Target: Peptidase, from Bacteria: MNPMLVSRFRRILALLESAETLEDMNLPGLCLHQLKGNRRGTWAVKVSGNWHVTFRLKEGDIIDVDYEDYH
Starting nanobody, numbered straight along the chain: QVQLQESGGGLVQAGGSLRLTCALSERTSDFSSLGWFRQPPGKEREFVASLIPRVDFTHYTDSVKGRFTISRDNAENTLYLQMNSLKTEDTAVYYCAASRKISFRNPGQYDYWGQGTQVTVSS

Co-folded model of the target and the binder:
């Protein structure tokens, strides 16, 4: 993985780990958005290009964190 | 089939150091998260530290920050917990855990667990 991508991914993980609400992830440049269709309830933030970190909220916890390529 | 086994626990005086080892049946890089948890006497299991191998991201509970270090050796299929400046409050059974999903402090997110190793810190 590109060192700049590693640094950005680590920063996003730190934000997710410390987040108390969804709004804590609504920062400029992250492009926070909800996925559509059968993935409704899953949220995504942009890492680089088509790569995103996806996650869900359940009872105040960030769960199901994954790193995905949107092709 | 995934197996985790802790070792390195024991009796140590306050201010001392101890290194815990978790032997895994496969490479640390095969997991999305690795963690250490502990169960103090009469209390529920609590989070200690986690590591995400893909980017070597680490997170610690506040009470161990600066004293404990989670690390891994992928070639040896091993996870470590270096514990320095130990306090009597660190007395607990310590467990290693692994998940194929990115997981943080919630023990319910980890699928694979060791049997635990006792750490006792005397004053």
């Amino acid at each position: 993985m590109n060192p700049m991508l590693v640094s950005r991914f680590r920063r996003i993980l730190a934000l997710l780990e410390s987040a108390e609400t969804l709004e804590d992830m609504n920062l400029p440049g992250l492009c926070l958005h909800q996925l559509k269709g059968n993935r409704r309830g899953t949220w995504a933030v942009k890492v680089s290009g088509n790569w995103h970190v996806t996650f869900r909220l359940k009872e105040g916890d960030i769960i199901d964190v994954d790193y995905e390529d949107y092709h | 089939q995934v197996q985790l086994q802790e070792s390195g626990g024991g009796l140590v005086q306050a201010g001392g150091s101890l290194r815990l080892t978790c032997a895994l049946s496969e490479r640390t890089s095969d997991f999305s998260s690795l963690g250490w948890f502990r169960q103090p006497p009469g209390k529920e299991r609590e989070f200690v530290a986690s590591l995400i191998p893909r980017v070597d991201f680490t997170h610690y509970t506040d009470s161990v920050k600066g004293r404990f270090t989670i690390s891994r050796d992928n070639a040896e299929n091993t996870l470590y917990l270096q514990m320095n400046s130990l306090k009597t409050e660190d007395t607990a059974v310590y467990y290693c855990a692994a998940s194929r999903k990115i997981s943080f402090r919630n023990p319910g997110q980890y699928d694979y667990w060791g049997q635990g190793t006792q750490v006792t810190v005397s004053s």

The structures and the verdicts on binding below are all computed predictions; none of them is a laboratory measurement.

### Step 1: CDR2 positions 52, 54 and 57

Before I put Ile52 to Val, Arg54 to Ile and Phe57 to Tyr on the order sheet, tell me: do they hurt binding to the target? All three positions lie in the nanobody's CDR2 loop. In the starting design, Ile52 rests against the target's Leu13, Arg54 lies along Met1 and Tyr67, and Phe57 covers Arg10, Leu13 and Ala14.

No, the prediction is that they help, and the triple variant becomes the baseline. Val52 and Tyr57 keep the contacts of their predecessors, while Ile54 adds Phe9 to Met1 and Tyr67. In CDR3, Ile102 gains a backbone-to-backbone hydrogen bond with Val65. A greasy side chain probably suits the Met1, Phe9 and Tyr67 patch better than a charged one, but the three changes arrive together, so none can claim the gain.

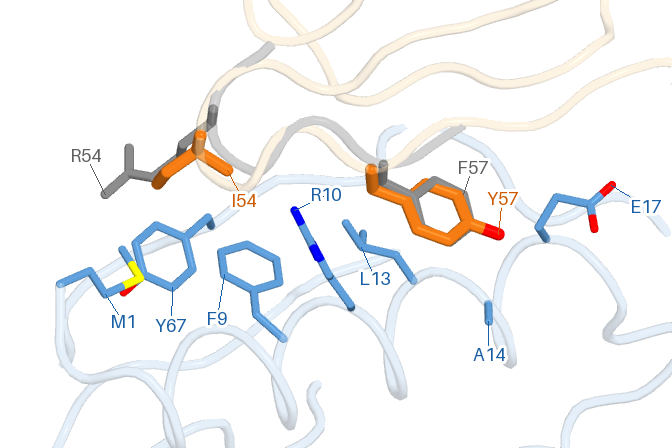
Arg54 to Ile and Phe57 to Tyr, with old side chains in gray, new ones in orange and target residues, including Met1, Phe9, Arg10 and Leu13, in blue. Only one of the repeated predictions is pictured each time, with dashes for its possible hydrogen bonds; some don't hold up in repeat predictions, and the text doesn't count them.

### Step 2: CDR2 position 57

Suppose someone swapped in Val for Tyr57. Would that be an upgrade for binding? In the baseline, this CDR2 tyrosine lies over the target's Arg10, Leu13 and Ala14.

No, a downgrade, and a large one by prediction; the baseline keeps Tyr57. The model offers no trustworthy placement for the variant, so there are no new contacts to read. Since this is the only change, the loss belongs to position 57. Valine is much smaller than tyrosine and has no ring, so it likely leaves much of this helical surface uncovered.

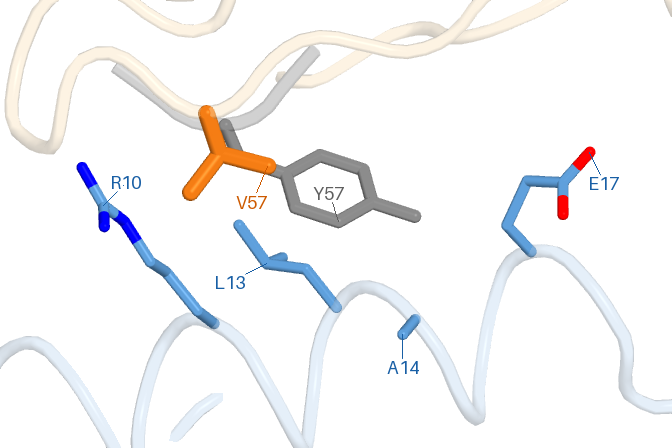
Tyr57 to Val, shown beside the target's Arg10, Leu13, Ala14 and Glu17.

### Step 3: positions 55, 59 and 102

Are Val55 to Gly, His59 to Arg and Ile102 to Leu harmful or helpful to the complex with the target? Val55, in CDR2, nestles among Val6, Phe9 and Arg10, and its backbone hydrogen-bonds to Arg10. His59, also in CDR2, hydrogen-bonds to Glu17 and lies against it. Ile102, in CDR3, touches Phe9, Leu13 and Val65 and shares the backbone bond with Val65.

Harmful, and severely so in the prediction; the baseline is unchanged. No dependable pose emerges, so the contacts cannot say which change does the damage. Glycine has no side chain to fill the place of Val55, which may contribute, but the other two changes remain under suspicion.

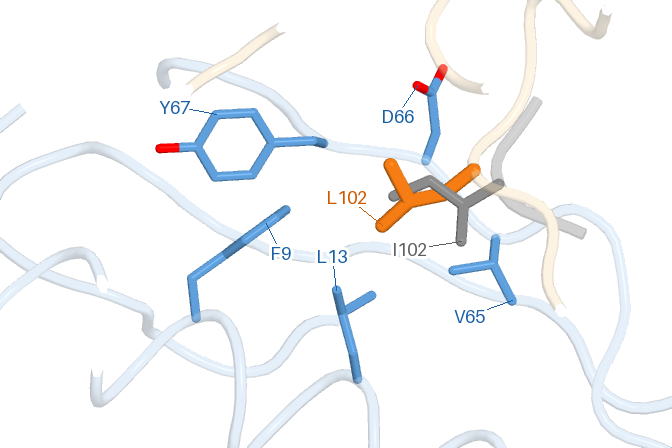
Ile102 to Leu, shown with the target's Phe9, Leu13, Val65, Asp66 and Tyr67.

### Step 4: CDR3 position 101

Could you describe how the Lys101 to Phe variant fares against the target compared with the baseline? Lys101 sits in CDR3, where its positive charge forms a salt bridge with the target's Asp64.

It fares better, by prediction, and Phe101 joins the baseline. The salt bridge is gone; the new ring lies against Asp64 and Asp66 instead, and nearby Phe104 picks up contact with Leu13. This is a surprise, because lysine is the obvious partner for an acidic residue. The contacts do not fully explain it, though the broader contact of an aromatic ring may outweigh the lost charge pair.

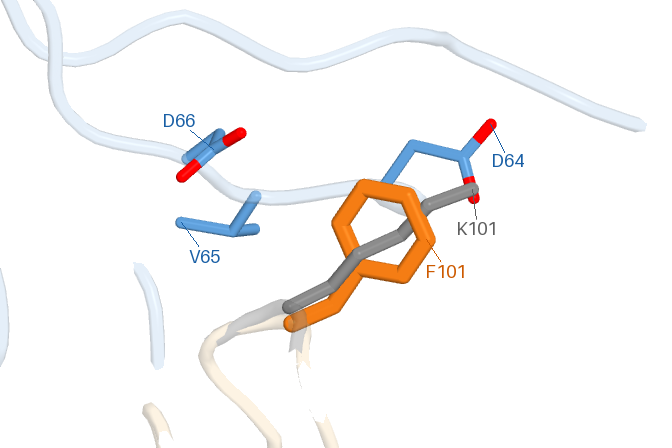
Lys101 to Phe, shown with the target's Asp64, Val65 and Asp66.

### Step 5: positions 54, 59 and 102

Before I put Ile54 to Tyr, His59 to Lys and Ile102 to Trp on the order sheet, tell me: do they hurt binding to the target? In CDR2, Ile54 touches Met1, Phe9 and Tyr67, while His59 hydrogen-bonds to Glu17 and rests on it. In CDR3, Ile102 meets Phe9, Leu13 and Val65, with its backbone bonded to that of Val65.

Yes, predicted binding suffers badly, and the baseline stands. The variant has no reliable modelled pose. Two of the changes put a much larger aromatic side chain where isoleucine was, so crowding is a fair guess, but the trio cannot be untangled.

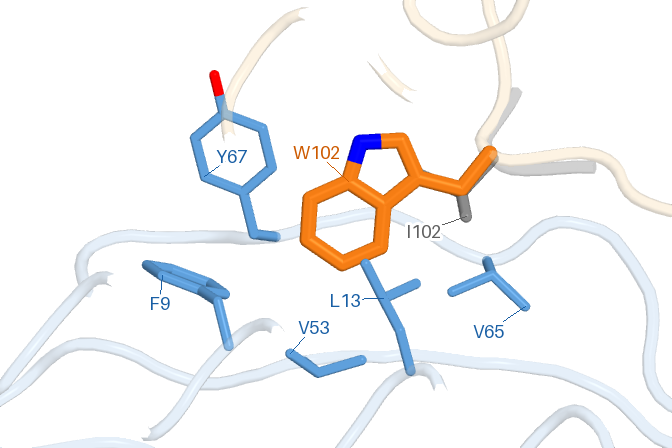
Ile102 to Trp, shown with the target's Phe9, Leu13, Val53, Val65 and Tyr67.

### Step 6: positions 57, 101 and 109

Suppose someone swapped in Ile for Tyr57, Leu for Phe101 and Glu for Gln109. Would that be an upgrade for binding? Tyr57 covers Arg10, Leu13 and Ala14 from CDR2. In CDR3, Phe101 lies against Asp64 and Asp66, and Gln109 makes only glancing contact with Ile62 and Ile63.

No, a steep predicted downgrade, so the baseline carries on. Again the model cannot settle on a believable pose. Two aromatic rings are lost at once, which probably matters, since Tyr57 to Val alone is also predicted to be very costly. The shares of the other two changes stay unknown.

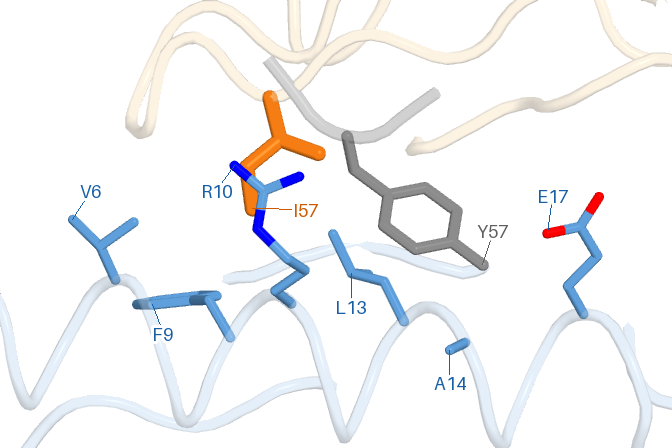
Tyr57 to Ile, shown with the target's Val6, Phe9, Arg10, Leu13, Ala14 and Glu17.

### Step 7: CDR3 position 104

Is Phe104 to Gly harmful or helpful to the complex with the target? Phe104 belongs to CDR3, and in the baseline its ring lies across the target's Leu13, Leu16 and Glu17.

Harmful, according to the prediction, and Phe104 stays. Gly104 keeps no lasting contact with the target. As the only change, it ties the loss to this position: glycine has no side chain, so the greasy cover over Leu13 and Leu16 likely disappears with the ring.

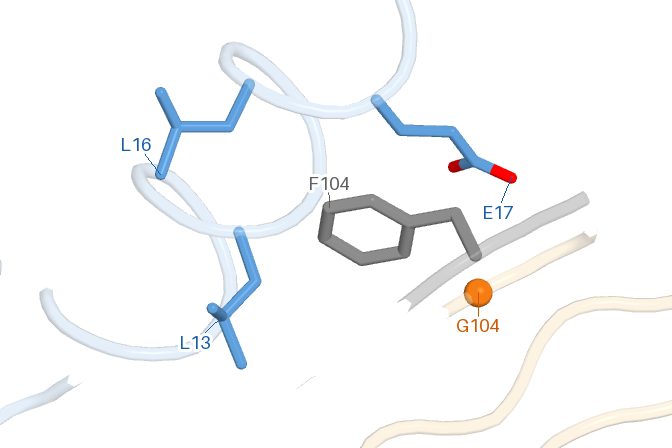
Phe104 to Gly, shown with the target's Leu13, Leu16 and Glu17.

### Step 8: CDR3 position 102

Could you describe how the Ile102 to Gly variant fares against the target compared with the baseline? Ile102, in CDR3, reaches Phe9, Leu13 and Val65, and its backbone hydrogen-bonds to the backbone of Val65.

It fares far worse in the prediction, and the baseline keeps Ile102. No firm pose is modelled, so whether the backbone bond survives cannot be told. The likely problem is the loss of a greasy side chain facing greasy neighbours, made worse by the extra flexibility glycine gives a loop.

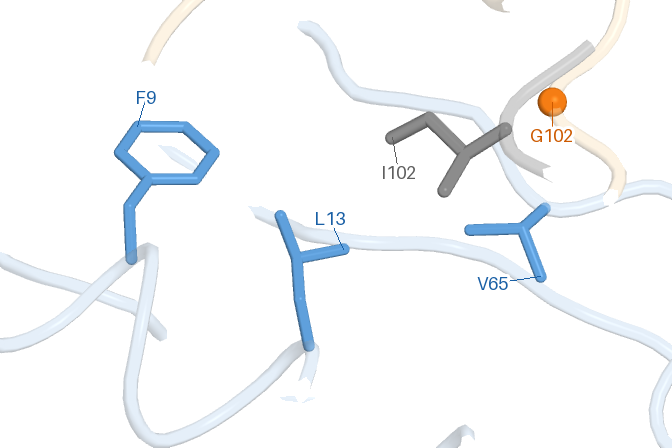
Ile102 to Gly, shown with the target's Phe9, Leu13 and Val65.

### Step 9: CDR2 positions 54 and 57

Before I put Ile54 to Arg and Tyr57 to Phe on the order sheet, tell me: do they hurt binding to the target? Both restore starting residues. Ile54 touches Met1, Phe9 and Tyr67; Tyr57 covers Arg10, Leu13 and Ala14.

Yes, binding is predicted to suffer, and the baseline is kept. Arg54 still reaches Met1 and Tyr67 but loses Phe9, while Phe57 holds all three of tyrosine's contacts. The lost greasy contact at 54 is the visible difference, though the missing hydroxyl at 57 could also count.

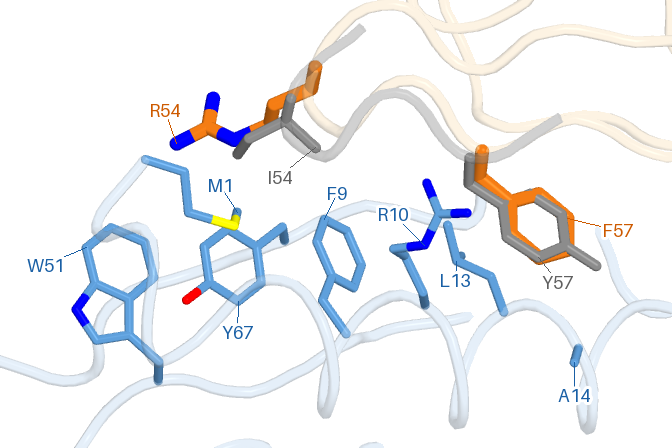
Ile54 to Arg and Tyr57 to Phe, shown with the target's Met1, Phe9, Arg10, Leu13, Ala14, Trp51 and Tyr67.

### Step 10: positions 59 and 105

Suppose someone swapped in Leu for His59 and Tyr for Arg105. Would that be an upgrade for binding? Both old residues attend to the target's Glu17. His59, in CDR2, hydrogen-bonds to it and rests on it; Arg105, in CDR3, forms a salt bridge with it, and its side chain also hydrogen-bonds to its backbone.

Yes, a predicted upgrade, and both changes enter the baseline. Leu59 and Tyr105 each lie against Glu17, without the former polar bonds. The contacts do not explain why giving up a salt bridge pays off, and the pair cannot be split into separate contributions.

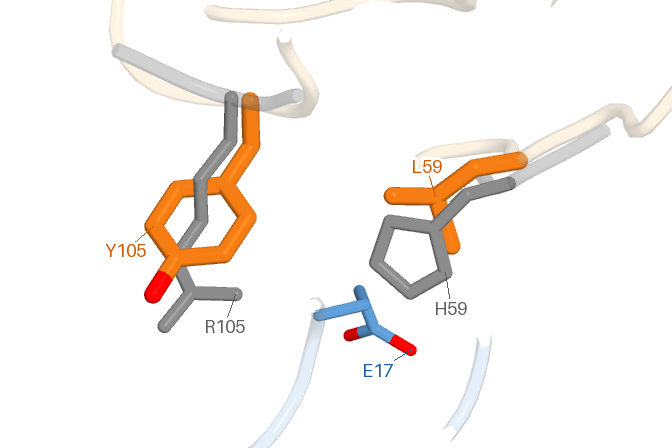
His59 to Leu and Arg105 to Tyr, shown with the target's Glu17.

### Step 11: CDR3 position 101

Is Phe101 to Lys harmful or helpful to the complex with the target? This returns the starting residue to CDR3 on the updated baseline, where Phe101 lies against Asp64 and Asp66.

Harmful, by prediction, so Phe101 remains. Lys101 regains its salt bridge with Asp64 but no longer touches Asp66. The result mirrors the earlier exchange at this position, and again suggests that one charge pair does not make up for the ring's wider contact.

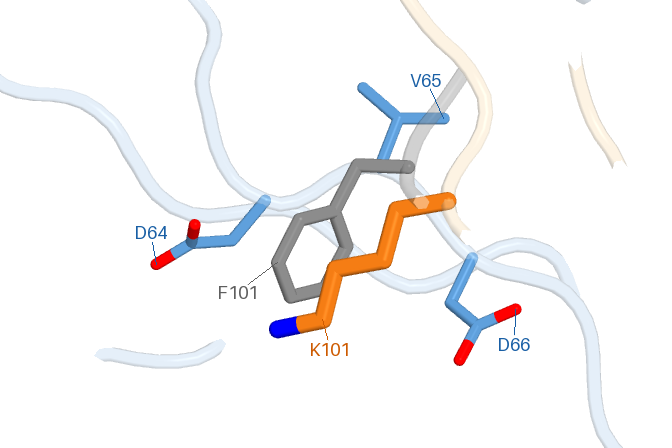
Phe101 to Lys, shown with the target's Asp64, Val65 and Asp66.

### Step 12: CDR3 positions 100 and 101

Could you describe how the variant with Arg100 to Met and Phe101 to Arg fares against the target compared with the baseline? These are CDR3 neighbours. Arg100 has no stable contact with the target, whereas Phe101 lies against Asp64 and Asp66.

It fares worse, the prediction says, and the baseline holds. Met100 also finds no stable partner, and Arg101 makes a salt bridge with Asp64. As with lysine, a positive charge at 101 does not seem to replace the ring, though Met100 may have some indirect effect.

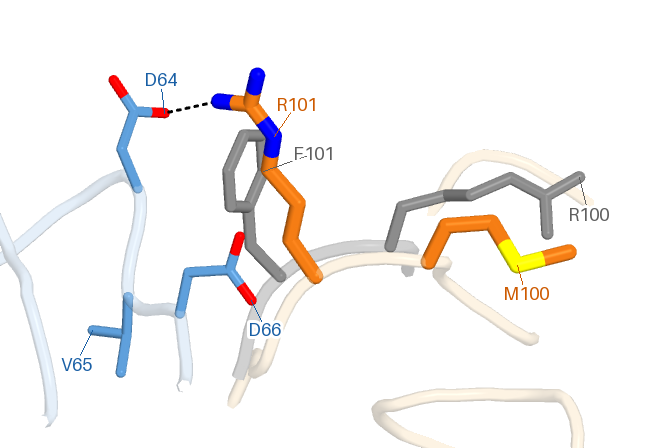
Arg100 to Met and Phe101 to Arg, shown with the target's Asp64, Val65 and Asp66.

### Step 13: positions 57 and 100

Before I put Tyr57 to Trp and Arg100 to Trp on the order sheet, tell me: do they hurt binding to the target? Tyr57, in CDR2, covers Arg10, Leu13 and Ala14; Arg100, in CDR3, has no steady hold on the target.

Yes, binding is predicted to weaken, and neither change is kept. Trp57 retains all three contacts and even adds Glu17, while Trp100 still finds nothing steady to touch. The contact list therefore does not account for the loss. Tryptophan's extra bulk may fit less comfortably, but which of the two is at fault stays open.

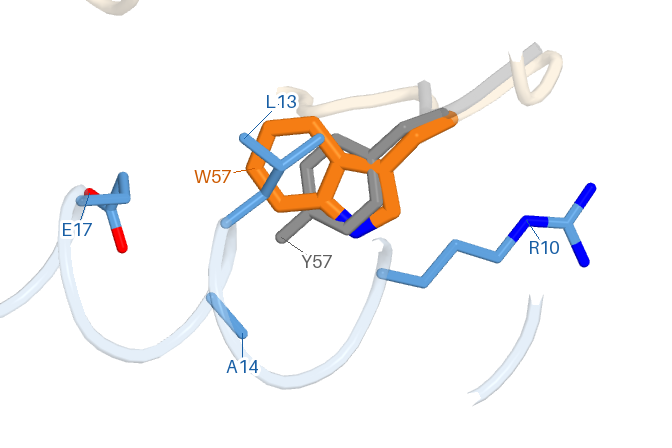
Tyr57 to Trp, shown with the target's Arg10, Leu13, Ala14 and Glu17.

### Step 14: CDR2 position 56

Suppose someone swapped in Pro for Asp56. Would that be an upgrade for binding? Asp56 sits in CDR2 and contributes through its backbone, which hydrogen-bonds to the target's Arg10.

No, a predicted downgrade; Asp56 stays in the baseline. Pro56 keeps that backbone bond, but its neighbour Val55 loses contact with Met1 and Val6 along with its own backbone bond to Arg10. Proline is rigid, so it probably disturbs the shape of the loop around it.

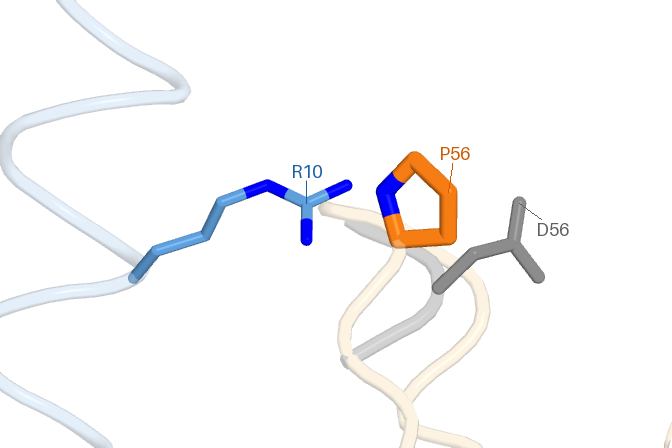
Asp56 to Pro, shown with the target's Arg10.

### Step 15: CDR3 position 104

Is Phe104 to Lys harmful or helpful to the complex with the target? In CDR3, Phe104 spreads over Leu13, Leu16 and Glu17.

Harmful, in the prediction, and the baseline retains phenylalanine. Lys104 lies along Glu17, and its side chain hydrogen-bonds to the backbones of Leu16 and Glu17. Elsewhere, Ser32 gains a hydrogen bond to Asp66 and Ile102 touches Asp66, but Asp56 loses its backbone bond to Arg10. The new polar bonds probably do not repay the lost greasy contact with the two leucines.

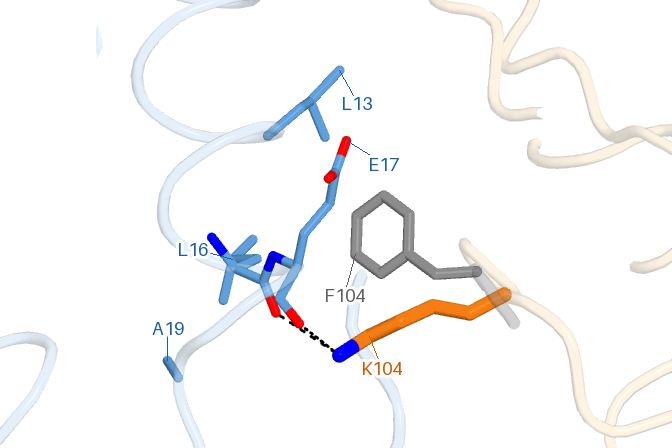
Phe104 to Lys, shown with the target's Leu13, Leu16, Glu17 and Ala19.

### Step 16: positions 59, 101 and 104

Could you describe how the variant with Leu59 to His, Phe101 to Lys and Phe104 to Gly fares against the target compared with the baseline? Leu59 rests on Glu17 from CDR2. In CDR3, Phe101 lies against Asp64 and Asp66, and Phe104 covers Leu13, Leu16 and Glu17.

It fares far worse by prediction, and the baseline is untouched. His59 does hydrogen-bond to Glu17, but Lys101 only grazes Asp64, Val65 and Asp66, and Gly104 holds nothing. Ile102 gains Asp66. Losing two rings together likely hurts, in keeping with the predicted loss when either is removed alone.

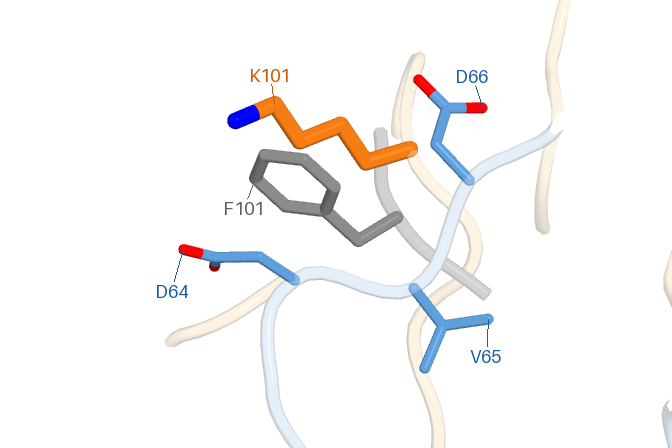
Phe101 to Lys, shown with the target's Asp64, Val65 and Asp66.

### Step 17: CDR2 position 59

Before I put Leu59 to Ser on the order sheet, tell me: does it hurt binding to the target? In the baseline, Leu59 sits in CDR2 and rests against the target's Glu17.

No, it is predicted to help, and Ser59 is carried forward. Serine gives up the greasy contact and hydrogen-bonds to Glu17 instead. With no other change involved, the gain belongs to this position. A small polar side chain plausibly suits a charged glutamate better than leucine, which can offer it no hydrogen bond.

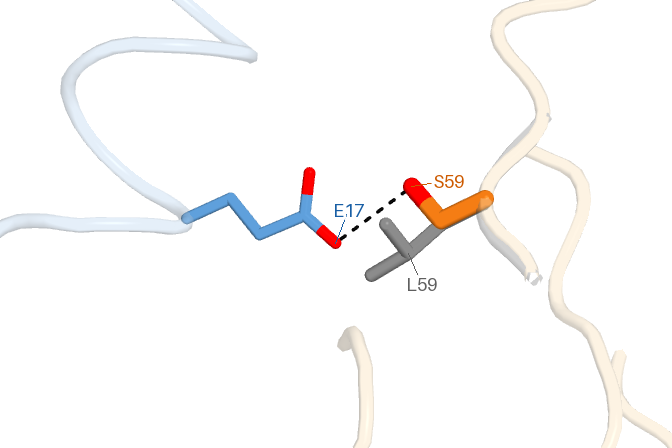
Leu59 to Ser, shown with the target's Glu17.

### Step 18: positions 32, 101 and 102

Suppose someone swapped in Gln for Ser32, Asp for Phe101 and Gly for Ile102. Would that be an upgrade for binding? Ser32, in CDR1, brushes Asp66 and Tyr67. In CDR3, Phe101 lies against Asp64, Val65 and Asp66, while Ile102 meets Leu13, Val65 and Tyr67 and keeps its backbone bond with Val65.

No, a drastic predicted downgrade, and the baseline survives intact. No pose can be trusted. Asp101 would put a negative charge near two target aspartates, where repulsion is likely, and Ile102 to Gly is already predicted to be very damaging alone. Their shares here cannot be separated.

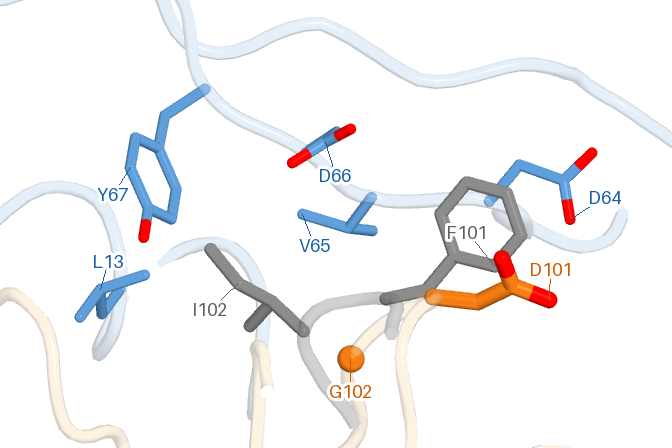
Phe101 to Asp and Ile102 to Gly, laid onto the earlier design's pose, with the target's Leu13, Asp64, Val65, Asp66 and Tyr67.

### Step 19: positions 55 and 104

Are Val55 to Glu and Phe104 to Lys harmful or helpful to the complex with the target? Val55, in CDR2, sits among Met1, Val6, Phe9 and Arg10, with its backbone bonded to Arg10. Phe104, in CDR3, covers Leu13, Leu16 and Glu17.

Harmful, with a large predicted loss, so the baseline stays as it is. The model gives no secure pose. Glutamate probably sits poorly among Met1, Val6 and Phe9, even with Arg10 nearby. Phe104 to Lys alone is also predicted to weaken binding, so the blame may be shared.

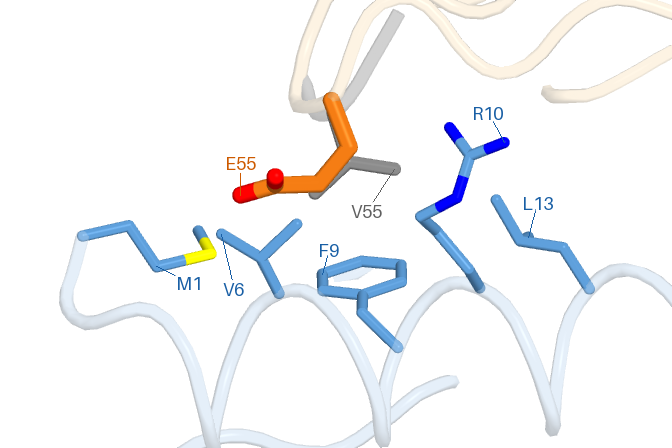
Val55 to Glu, laid onto the earlier design's pose, with the target's Met1, Val6, Phe9, Arg10 and Leu13.

### The design that comes out ahead

The best design overall is the one that gains Ser59. It differs from the start by Ile52 to Val, Arg54 to Ile, Phe57 to Tyr, His59 to Ser, Lys101 to Phe and Arg105 to Tyr, and it is predicted to bind far better than the starting nanobody.

Final nanobody: QVQLQESGGGLVQAGGSLRLTCALSERTSDFSSLGWFRQPPGKEREFVASLVPIVDYTSYTDSVKGRFTISRDNAENTLYLQMNSLKTEDTAVYYCAASRFISFYNPGQYDYWGQGTQVTVSS

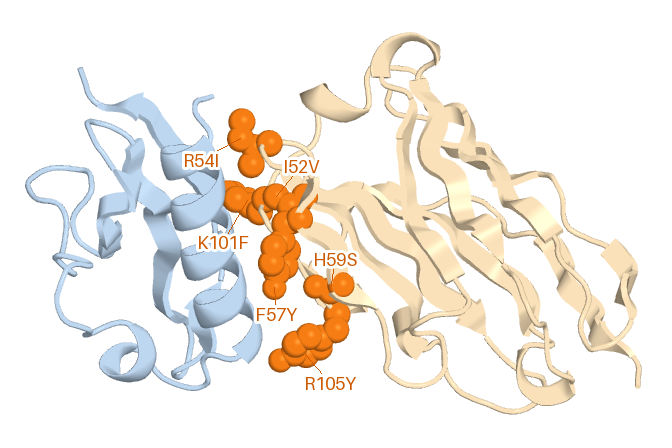
The whole final complex, with the target in pale blue, the binder in pale orange and the side chains that differ from the start as orange spheres.

### What this target wants from a binder

The predictions favor a mostly greasy, aromatic-rich surface, with a few well-placed hydrogen bonds at its edges.

In CDR2, position 57 wants tyrosine over Arg10, Leu13 and Ala14. Valine alone is very costly there, and isoleucine, phenylalanine and tryptophan all lose in combinations. Position 54 seems to want isoleucine against Met1, Phe9 and Tyr67, and position 55 valine beside them, though their alternatives were never tried alone. Position 52 needs only a modest greasy side chain against Leu13; valine and isoleucine both reach it. At 56, avoid proline, which costs Val55 its contacts. At 59, serine beats leucine by hydrogen-bonding to Glu17, while lysine and arginine appear only in failing combinations.

In CDR3, phenylalanine at 101 beats lysine on two different baselines, despite the aspartates nearby. Position 102 needs a greasy side chain facing Leu13 and Val65: glycine alone is very damaging, and leucine and tryptophan lose in company. Position 104 wants phenylalanine over Leu13 and Leu16, since glycine and lysine each lose alone. Tyrosine at 105 is promising beside Glu17, but its own effect was never isolated.

The broader lesson is to be wary of pairing charges by reflex. In these predictions, a new salt bridge or hydrogen bond does not make up for a lost aromatic ring at 101 or 104, whereas a small polar side chain at 59 does earn its place.